# Tuning an antibody Fv against a Veillonella RelE/ParE family toxin

The surface this Fv covers is a helix face that mixes charged side chains with exposed leucines, together with the loop after it and the acidic N-terminal stretch nearby. It belongs to a RelE/ParE family toxin from a Veillonella type II toxin-antitoxin system.

Target sequence: MEDTAYRIIIMAQADQALHHIVLHVKQSFSNETAKSVYQEIKDRILLLADNPYMGMIPRHTVLRNKNYRMLIINKNIILYRVFDDEKEVRIYNIFSQRQDYLQLLQGL

Starting Fv: VH: QVQLQQPGAELVKPGASVRLSCKASGYTFTSYAIYWVRQRPGQGLQSIGGIVPGNDYTNFNERFKTKATLTVDKSSSIAYLQLNSLTSEDSAVYYCTRLSFDETRRRFAYWGQGTLVTVSA VL: DIQMTQTTSSLSASLGDRVTISCRASQDISNYLNWYQQKPDGTVKLLIYYASKLQSGVSSRFSGSGSGTDYSLTIKNLEQEDIATYFCQQTRSRKKTFGGGTKLEIK

Structure prediction before any mutation:
């Protein structure tokens, strides 16, 4: 069904990254702040179910040729792909620091 | 304390355009989509489409794609629905509502009071 | 498009009654079904989401049930303030289609 909302699949590496982000915020600030950060990231990712193409197309050629998209939530970079036939959005990674994303680009 | 405030009524002439406002407060405006819903006299609710204020991305139901334009003013937390080339068939109440989540469960938990648009010669 | 049908367009009941409002989807919507109340003044309020989950701040006199294509809203101990039109909505698809509504009147 072409109008079906997309299913959001958080891949293992992205799930681990989200957990680490939340743990870091909890340790550096508070449980309350960590819950707020988690909720904001989750809610923004869930918008992709209705808006799979709202993320930016990366400038880096390898990522672009592999149909990656990026969603930026404050300082967090969400790397994802859209699978139209499966009606799925797959979240591959979450970078909490711009340096980690830039390091990924250098290794491509 | 989430609130969506809409003006009560607009009287417009056929052929004109109108821009309806929805002032949001009590939450992070850029984190939630705003949807617009039309209700013509004596009829049910009909979804028009939504906008993600953080990046202005829009999602329209096909029949409204040329009739309506969705925009936001992030600095004032206002969402706008512009209706073009108005006819009497556009006379309706127009609601704004915010998309909300419980995990993956989507719902419209917060609604504006609606703006009555009357298109009259 | 997923069509939502509320075959009963209006219904009358007495104060204190239990009423049930039905909603049918044209295909399986996997419990992605919400219920809304629209008061005569036009005010819209979410009652039930995900077929059976009660929205925060809504009276437990309201309950939802069903699965697949067939869903119901039940209102027990009917009160004067329950005079309204009730709409179902599917959110399985991005279009988020509403039913035609069921108007509830008190005899």
């Amino acid at each position: 069904m072409e109008d079906t909302a997309y299913r959001i699949i958080i891949m293992a590496q992205a799930d681990q990254a989200l957990h680490h982000i939340v743990l870091h915020v909890k340790q550096s600030f508070s449980n309350e702040t960590a819950k707020s950060v988690y909720q904001e990231i989750k809610d923004r990712i869930l918008l992709l179910a209705d808006n799979p193409y709202m993320g930016m197309i990366p400038r880096h050629t390898v990522l672009r040729n592999k149909n990656y998209r990026m969603l930026i939530i404050n300082k967090n970079i969400i790397l994802y792909r859209v699978f139209d036939d499966e009606k799925e959005v797959r979240i591959y990674n979450i970078f909490s620091q711009r340096q980690d994303y830039l390091q990924l680009l250098q290794g491509l | 304390q989430v609130q969506l405030q809409q003006p009560g009524a607009e009287l417009v002439k056929p052929g004109a355009s109108v821009r309806l406002s929805c002032k949001a407060s009590g939450y992070t405006f850029t984190s939630y989509a705003i949807y617009w819903v039309r209700q013509r006299p004596g009829q049910g609710l009909q979804s028009i489409g939504g906008i993600v204020p953080g990046n202005d991305y829009t999602n329209f139901n096909e029949r409204f794609k040329t009739k309506a334009t969705l925009t936001v003013d992030k600095s004032s937390s206002i969402a706008y629905l512009q209706l073009n080339s108005l006819t009497s068939e556009d006379s309706a109440v127009y609601y704004c509502t915010r998309l909300s989540f419980d995990e993956t469960r989507r719902r419209f938990a917060y609604w504006g009071q609606g703006t009555l648009v009357t298109v009259s010669a | 498009d997923i069509q939502m049908t509320q075959t009963t367009s209006s219904l009358s009941a007495s104060l204190g009654d239990r009423v049930t409002i039905s909603c049918r989807a044209s295909q399986d919507i996997s419990n992605y079904l919400n219920w809304y109340q629209q008061k005569p003044d036009g005010t819209v309020k979410l009652l039930i989401y995900y077929a059976s989950k009660l929205q925060s701040g809504v009276s437990s006199r309201f309950s939802g049930s069903g699965s697949g294509t067939d869903y119901s809203l039940t209102i027990k101990n009917l009160e004067q303030e329950d005079i309204a039109t009730y709409f179902c909505q599917q959110t399985r698809s991005r279009k988020k289609t509403f039913g035609g509504g069921t108007k509830l009147e008190i005899k």

All structures and binding outcomes here are computed, not measured. HC and LC mark the binder's heavy and light chain residues, numbered sequentially along each chain rather than by an antibody scheme. Each mutant is built on and compared with the baseline, meaning the best design so far.

## 1. LC R92→H

The binder bearing LC R92→H is predicted to engage the target less tightly than the starting Fv does. In CDR-L3, LC R92 makes a backbone-to-backbone hydrogen bond with target A5, whereas the mutant has no reliable pose. Histidine has the same backbone groups, so that contact alone doesn't explain the loss. The arginine stays.

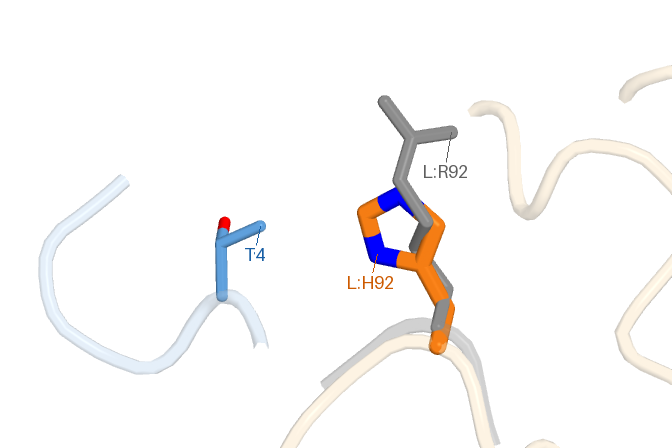
LC R92→H is overlaid on the baseline pose near target T4, with the old side chain gray, the new one orange and the target blue. Dashes in these pictures mark polar contacts in a single prediction; a bond that most other predictions lack is treated as absent in the text.

## 2. HC Y57→D, HC N59→V, LC R94→G, LC K95→R

Relative to the baseline, the mutant with HC Y57→D, HC N59→V, LC R94→G and LC K95→R is expected to bind worse. In CDR-H2, HC Y57 lies against target N51, Y53 and M54, and HC N59 grazes target D50 and N51. LC R94 and LC K95 both meet target D3.

The mutant can't be placed with confidence and is dropped. Trading a broad ring for a small acid plausibly hurts, but no change is isolated.

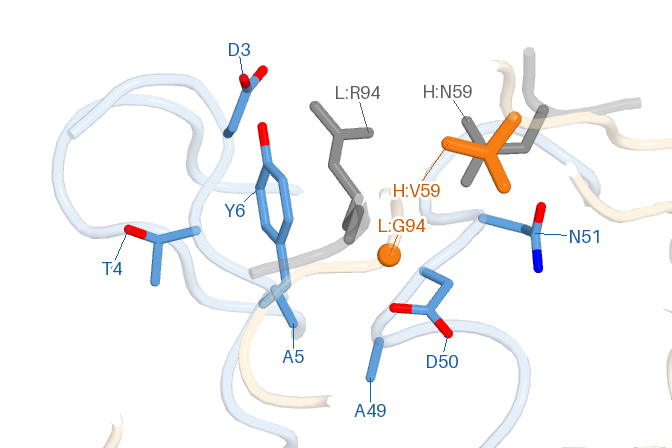
LC R94→G and HC N59→V are overlaid on the baseline pose near target D3, A5, D50 and N51.

## 3. HC F101→P, HC R106→Y, LC S93→G, LC R94→H

As far as predicted binding goes, combining HC F101→P, HC R106→Y, LC S93→G and LC R94→H is detrimental. In CDR-H3, HC F101 covers target L46 and L47 while HC R106 forms a salt bridge with target D50. Both light chain residues contact target D3.

No dependable pose emerges, perhaps because hydrophobic cover and positive charge go at once. The baseline stands.

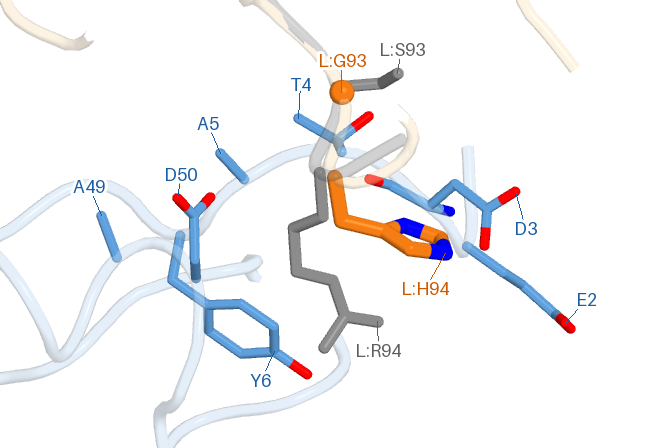
LC R94→H and LC S93→G are superimposed on the baseline pose beside target D3, A5 and D50.

## 4. HC Y57→F, HC R106→N

With HC Y57→F and HC R106→N, the binder is modelled as engaging less tightly than the baseline. The pair removes the hydroxyl from the ring lying on target N51, Y53 and M54, along with a charge that pairs with target D50. Either loss could matter in this background, but the mutant's pose is too uncertain to say. Neither change is kept.

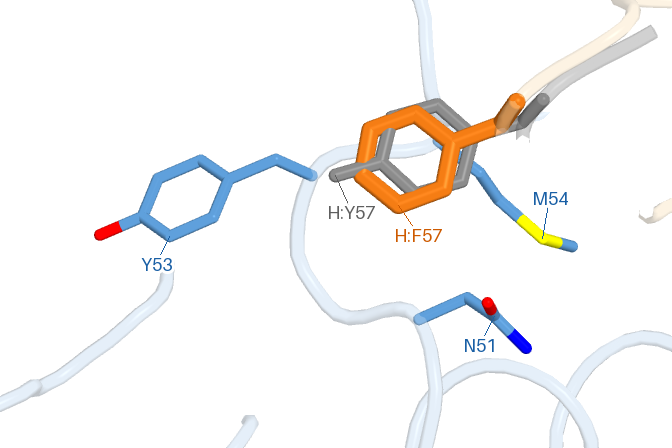
HC Y57→F is shown with target N51, Y53 and M54.

## 5. HC N55→E

Relative to the baseline, HC N55→E is predicted to bind far better. The CDR-H2 asparagine hydrogen-bonds to the backbone of target M54. Glutamate instead forms a salt bridge with target R44 and rests against target M54 and L71.

The likely explanation is charge plus reach: the carboxylate complements the arginine, and the extra methylene offers some surface to the hydrophobic neighbors. This mutant becomes the baseline.

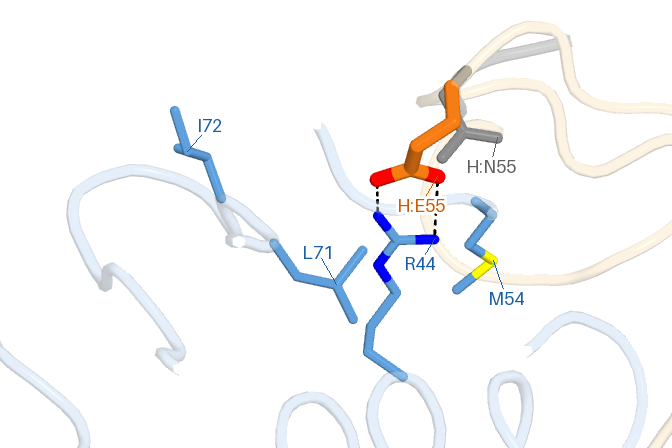
HC N55→E is shown among target R44, M54, L71 and I72.

## 6. HC F108→W

For predicted binding, HC F108→W is roughly neutral. Neither ring at this CDR-H3 position keeps a consistent contact with the target, which probably explains why the added bulk gains nothing. Elsewhere, HC S31 loses its contact with target R44 at little apparent cost. The baseline keeps phenylalanine.

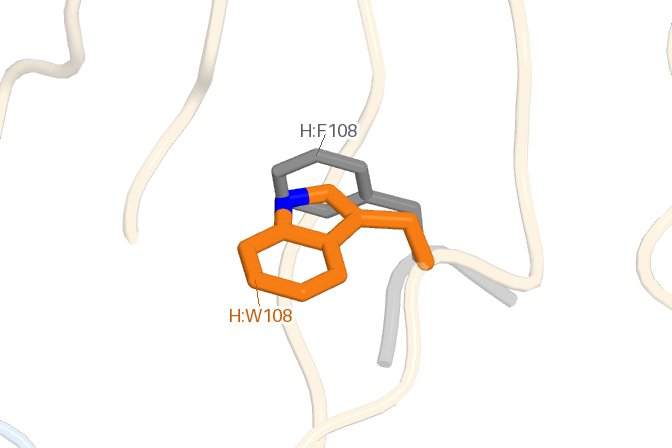
HC F108→W is shown with no target residue close enough to draw.

## 7. HC N59→Y

The binder bearing HC N59→Y is expected to engage far less tightly than the baseline. The asparagine only brushes target D50 and N51, yet with tyrosine there is no convincing pose. A light contact need not mean spare room, and the ring may be too large for this spot. The change is discarded.

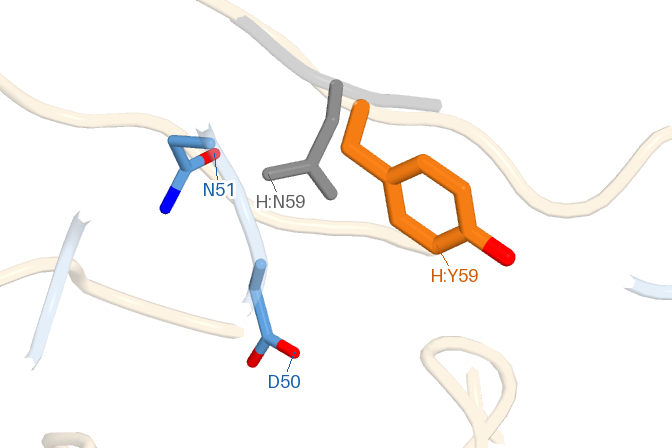
HC N59→Y is shown next to target D50 and N51.

## 8. HC E55→D, HC E103→D

Compared with the baseline, HC E55→D plus HC E103→D is predicted to bind worse. HC D55 still pairs with target R44 but no longer lies against target M54 and L71. HC D103 remains marginal, skimming target K42 as well as L46. Meanwhile, LC R92 gains contact with target T4, and HC S31 loses target R44.

This suggests that glutamate's length matters alongside its charge at HC 55, though the second change may contribute. Both glutamates stay.

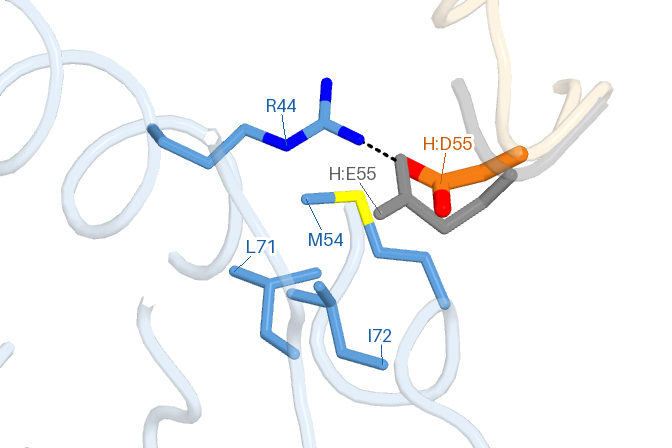
HC E55→D is shown with target R44, M54, L71 and I72.

## 9. HC V52→Y, HC N59→H, HC F101→L, LC R94→N

In terms of computed binding, the set HC V52→Y, HC N59→H, HC F101→L and LC R94→N is strongly detrimental. In the baseline, HC V52 touches target M54, HC F101 covers target D43, L46 and L47, and LC R94 has a salt bridge to target D3.

The mutant finds no trustworthy pose and is set aside. New rings crowding CDR-H2 would fit mutant 7, but the blame can't be assigned.

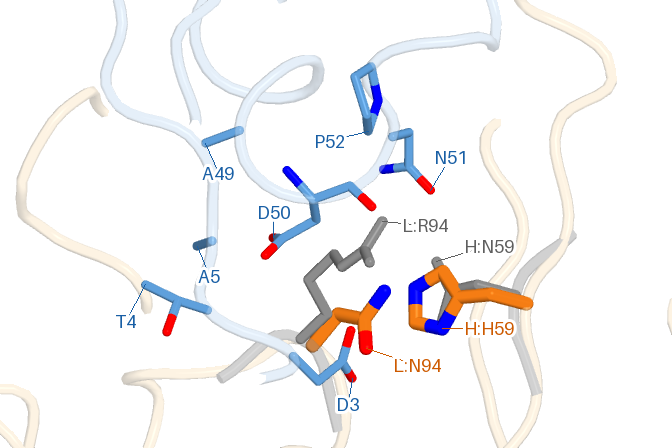
LC R94→N and HC N59→H are overlaid on the baseline pose near target D3, A5, D50 and N51.

## 10. LC K96→R

The binder carrying LC K96→R is predicted to hold the target far less tightly than the baseline does. This CDR-L3 lysine forms a salt bridge with target D50, and with arginine the complex is no longer well defined. Since the charge is unchanged, shape is the likely problem: a broad guanidinium may not fit where a compact ammonium does. Lysine is retained.

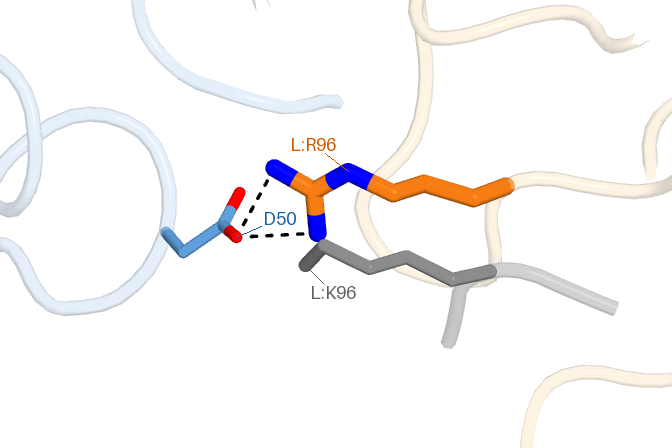
LC K96→R is shown beside target D50.

## 11. HC G54→A, HC T104→Y

Relative to the baseline, HC G54→A with HC T104→Y is expected to bind better. In CDR-H2, the alanine just reaches target R44, where glycine has no stable contact. In CDR-H3, the threonine's glancing contact with target L46 gives way to a tyrosine with no consistent partner.

These contacts don't explain the gain. Alanine might stiffen its loop, but that is a guess. Both changes enter the baseline.

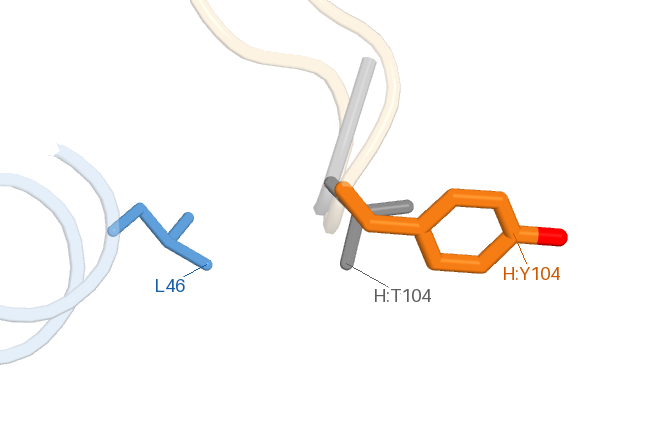
HC T104→Y is shown near target L46.

## 12. LC S93→R

As far as modelled binding goes, LC S93→R is detrimental. Serine sits against target D3. Arginine keeps that contact, adds target T4 and forms a salt bridge with target E2, while HC V52 picks up target L47.

The contacts look favorable and don't account for the result. Possibly an exposed ion pair fails to repay the cost of ordering a long side chain. Serine stays.

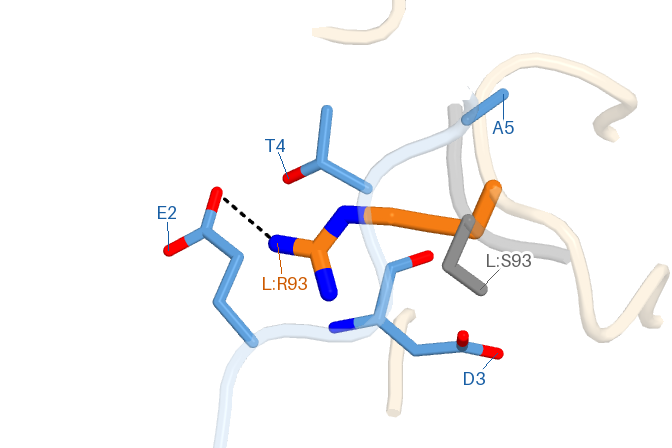
LC S93→R is shown with target E2, D3, T4 and A5.

## 13. HC P53→I, HC D56→A, HC D102→E, LC R94→A

The binder bearing HC P53→I, HC D56→A, HC D102→E and LC R94→A is predicted to engage more tightly than the baseline. None of these heavy chain positions holds a lasting target contact before or after. LC A94 still sits against target D50, but gives up the arginine's contacts with target D3 and A5 and its like-charge approach to target K87.

Elsewhere, HC V52 gains target N51, HC Y104 settles onto target L46, and HC Y32 loses target D43. Reduced repulsion or reshaped loops could be responsible. All four changes carry forward, with no individual credit.

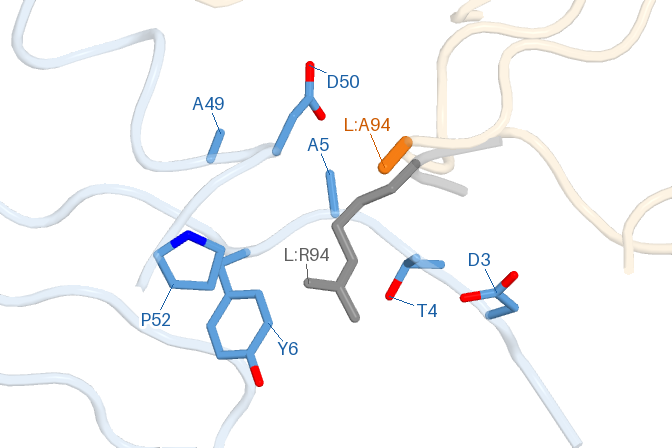
LC R94→A is shown near target D3, A5 and D50.

## 14. HC Y57→F, HC R106→N

Relative to the current baseline, HC Y57→F with HC R106→N is expected to bind about the same. Phenylalanine preserves the contacts with target N51, Y53 and M54, while asparagine reduces the salt bridge with target D50 to a faint touch.

The same pair fares worse in mutant 4, so its cost apparently depends on the surrounding sequence. The baseline is unchanged.

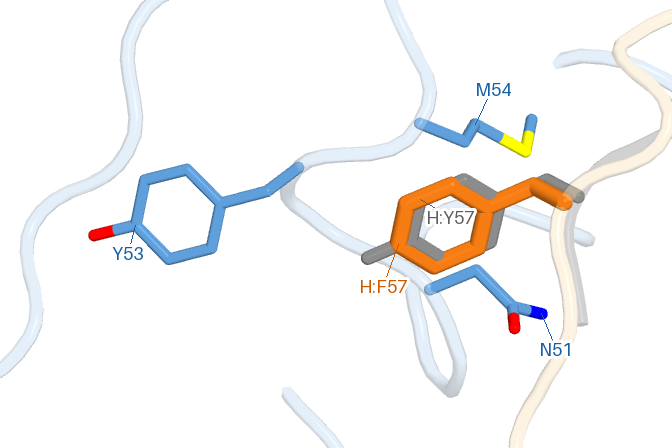
HC Y57→F is shown against target N51, Y53 and M54.

## 15. HC E55→D, LC K96→R

For predicted binding, HC E55→D together with LC K96→R is strongly detrimental. The baseline residues pair with target R44 and D50, respectively, and the mutant has no credible pose despite keeping both charges. As in mutants 8 and 10, side chain geometry seems to matter. Neither change is adopted.

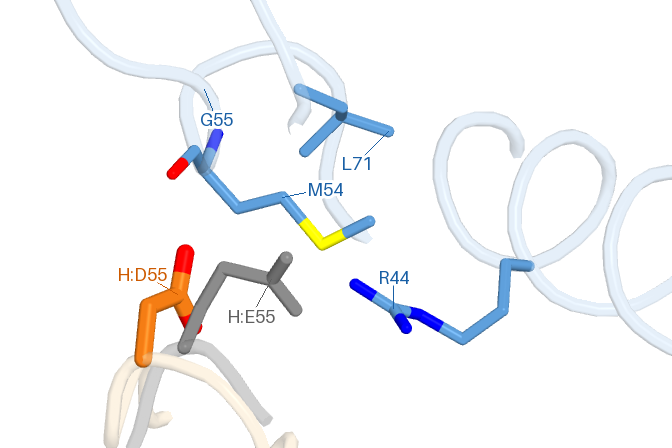
HC E55→D is superimposed on the baseline pose near target R44, M54, G55 and L71.

## 16. HC Y57→A, HC F101→H

With HC Y57→A and HC F101→H, the binder is computed to engage far less tightly than the baseline. Alanine retains target M54 but loses target N51 and Y53. Histidine still covers target L46 and L47 and now contacts target D43, hydrogen-bonding to its backbone. HC V52 also gains target L47.

The missing ring at HC 57, a more polar ring against the leucines, or both probably outweigh those additions. The mutant is dropped.

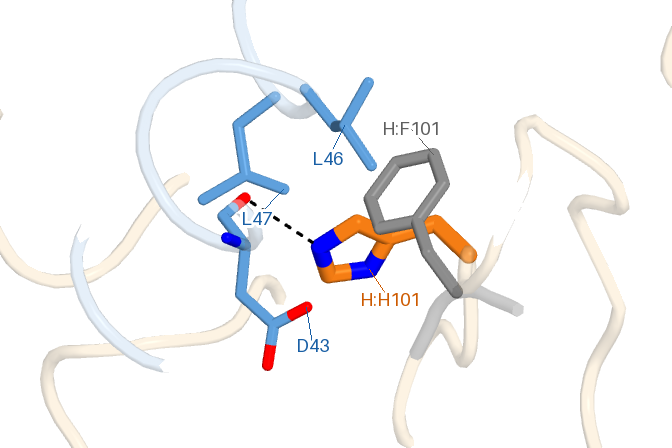
HC F101→H is shown with target D43, L46 and L47.

## The best design and what this target wants

Mutant 13 is the overall best, predicted to bind far better than the start and with a confidently modelled interface. It carries HC P53→I, HC G54→A, HC N55→E, HC D56→A, HC D102→E, HC T104→Y and LC R94→A.

Final Fv: VH: QVQLQQPGAELVKPGASVRLSCKASGYTFTSYAIYWVRQRPGQGLQSIGGIVIAEAYTNFNERFKTKATLTVDKSSSIAYLQLNSLTSEDSAVYYCTRLSFEEYRRRFAYWGQGTLVTVSA VL: DIQMTQTTSSLSASLGDRVTISCRASQDISNYLNWYQQKPDGTVKLLIYYASKLQSGVSSRFSGSGSGTDYSLTIKNLEQEDIATYFCQQTRSAKKTFGGGTKLEIK

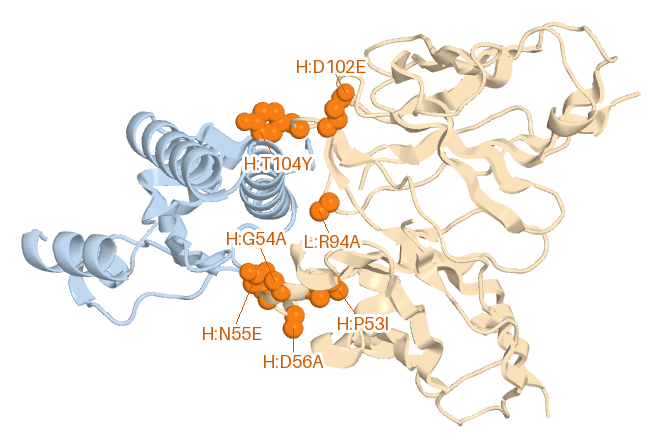
The whole final complex shows the target in pale blue, the binder in pale orange and the side chains that differ from the start as orange spheres.

The predictions most clearly favor glutamate at HC 55, which reaches target R44 while lying on target M54 and L71, and lysine at LC 96, paired with target D50. On the evidence of combined changes, they also favor an aromatic ring at HC 57 over target N51, Y53 and M54, and phenylalanine at HC 101 over target L46 and L47.

Around that core, they prefer asparagine at HC 59, which ends up hydrogen-bonded to target N51, and LC R92 and LC S93 along the target's N-terminus. In the improved background, alanine serves at LC 94, and the HC R106 salt bridge appears dispensable.

The predictions argue against rings at HC 59, a shorter acid at HC 55, small residues at HC 57, and arginine at LC 93 or LC 96. On this surface, a matching charge seems to help only when the side chain's length and shape also fit.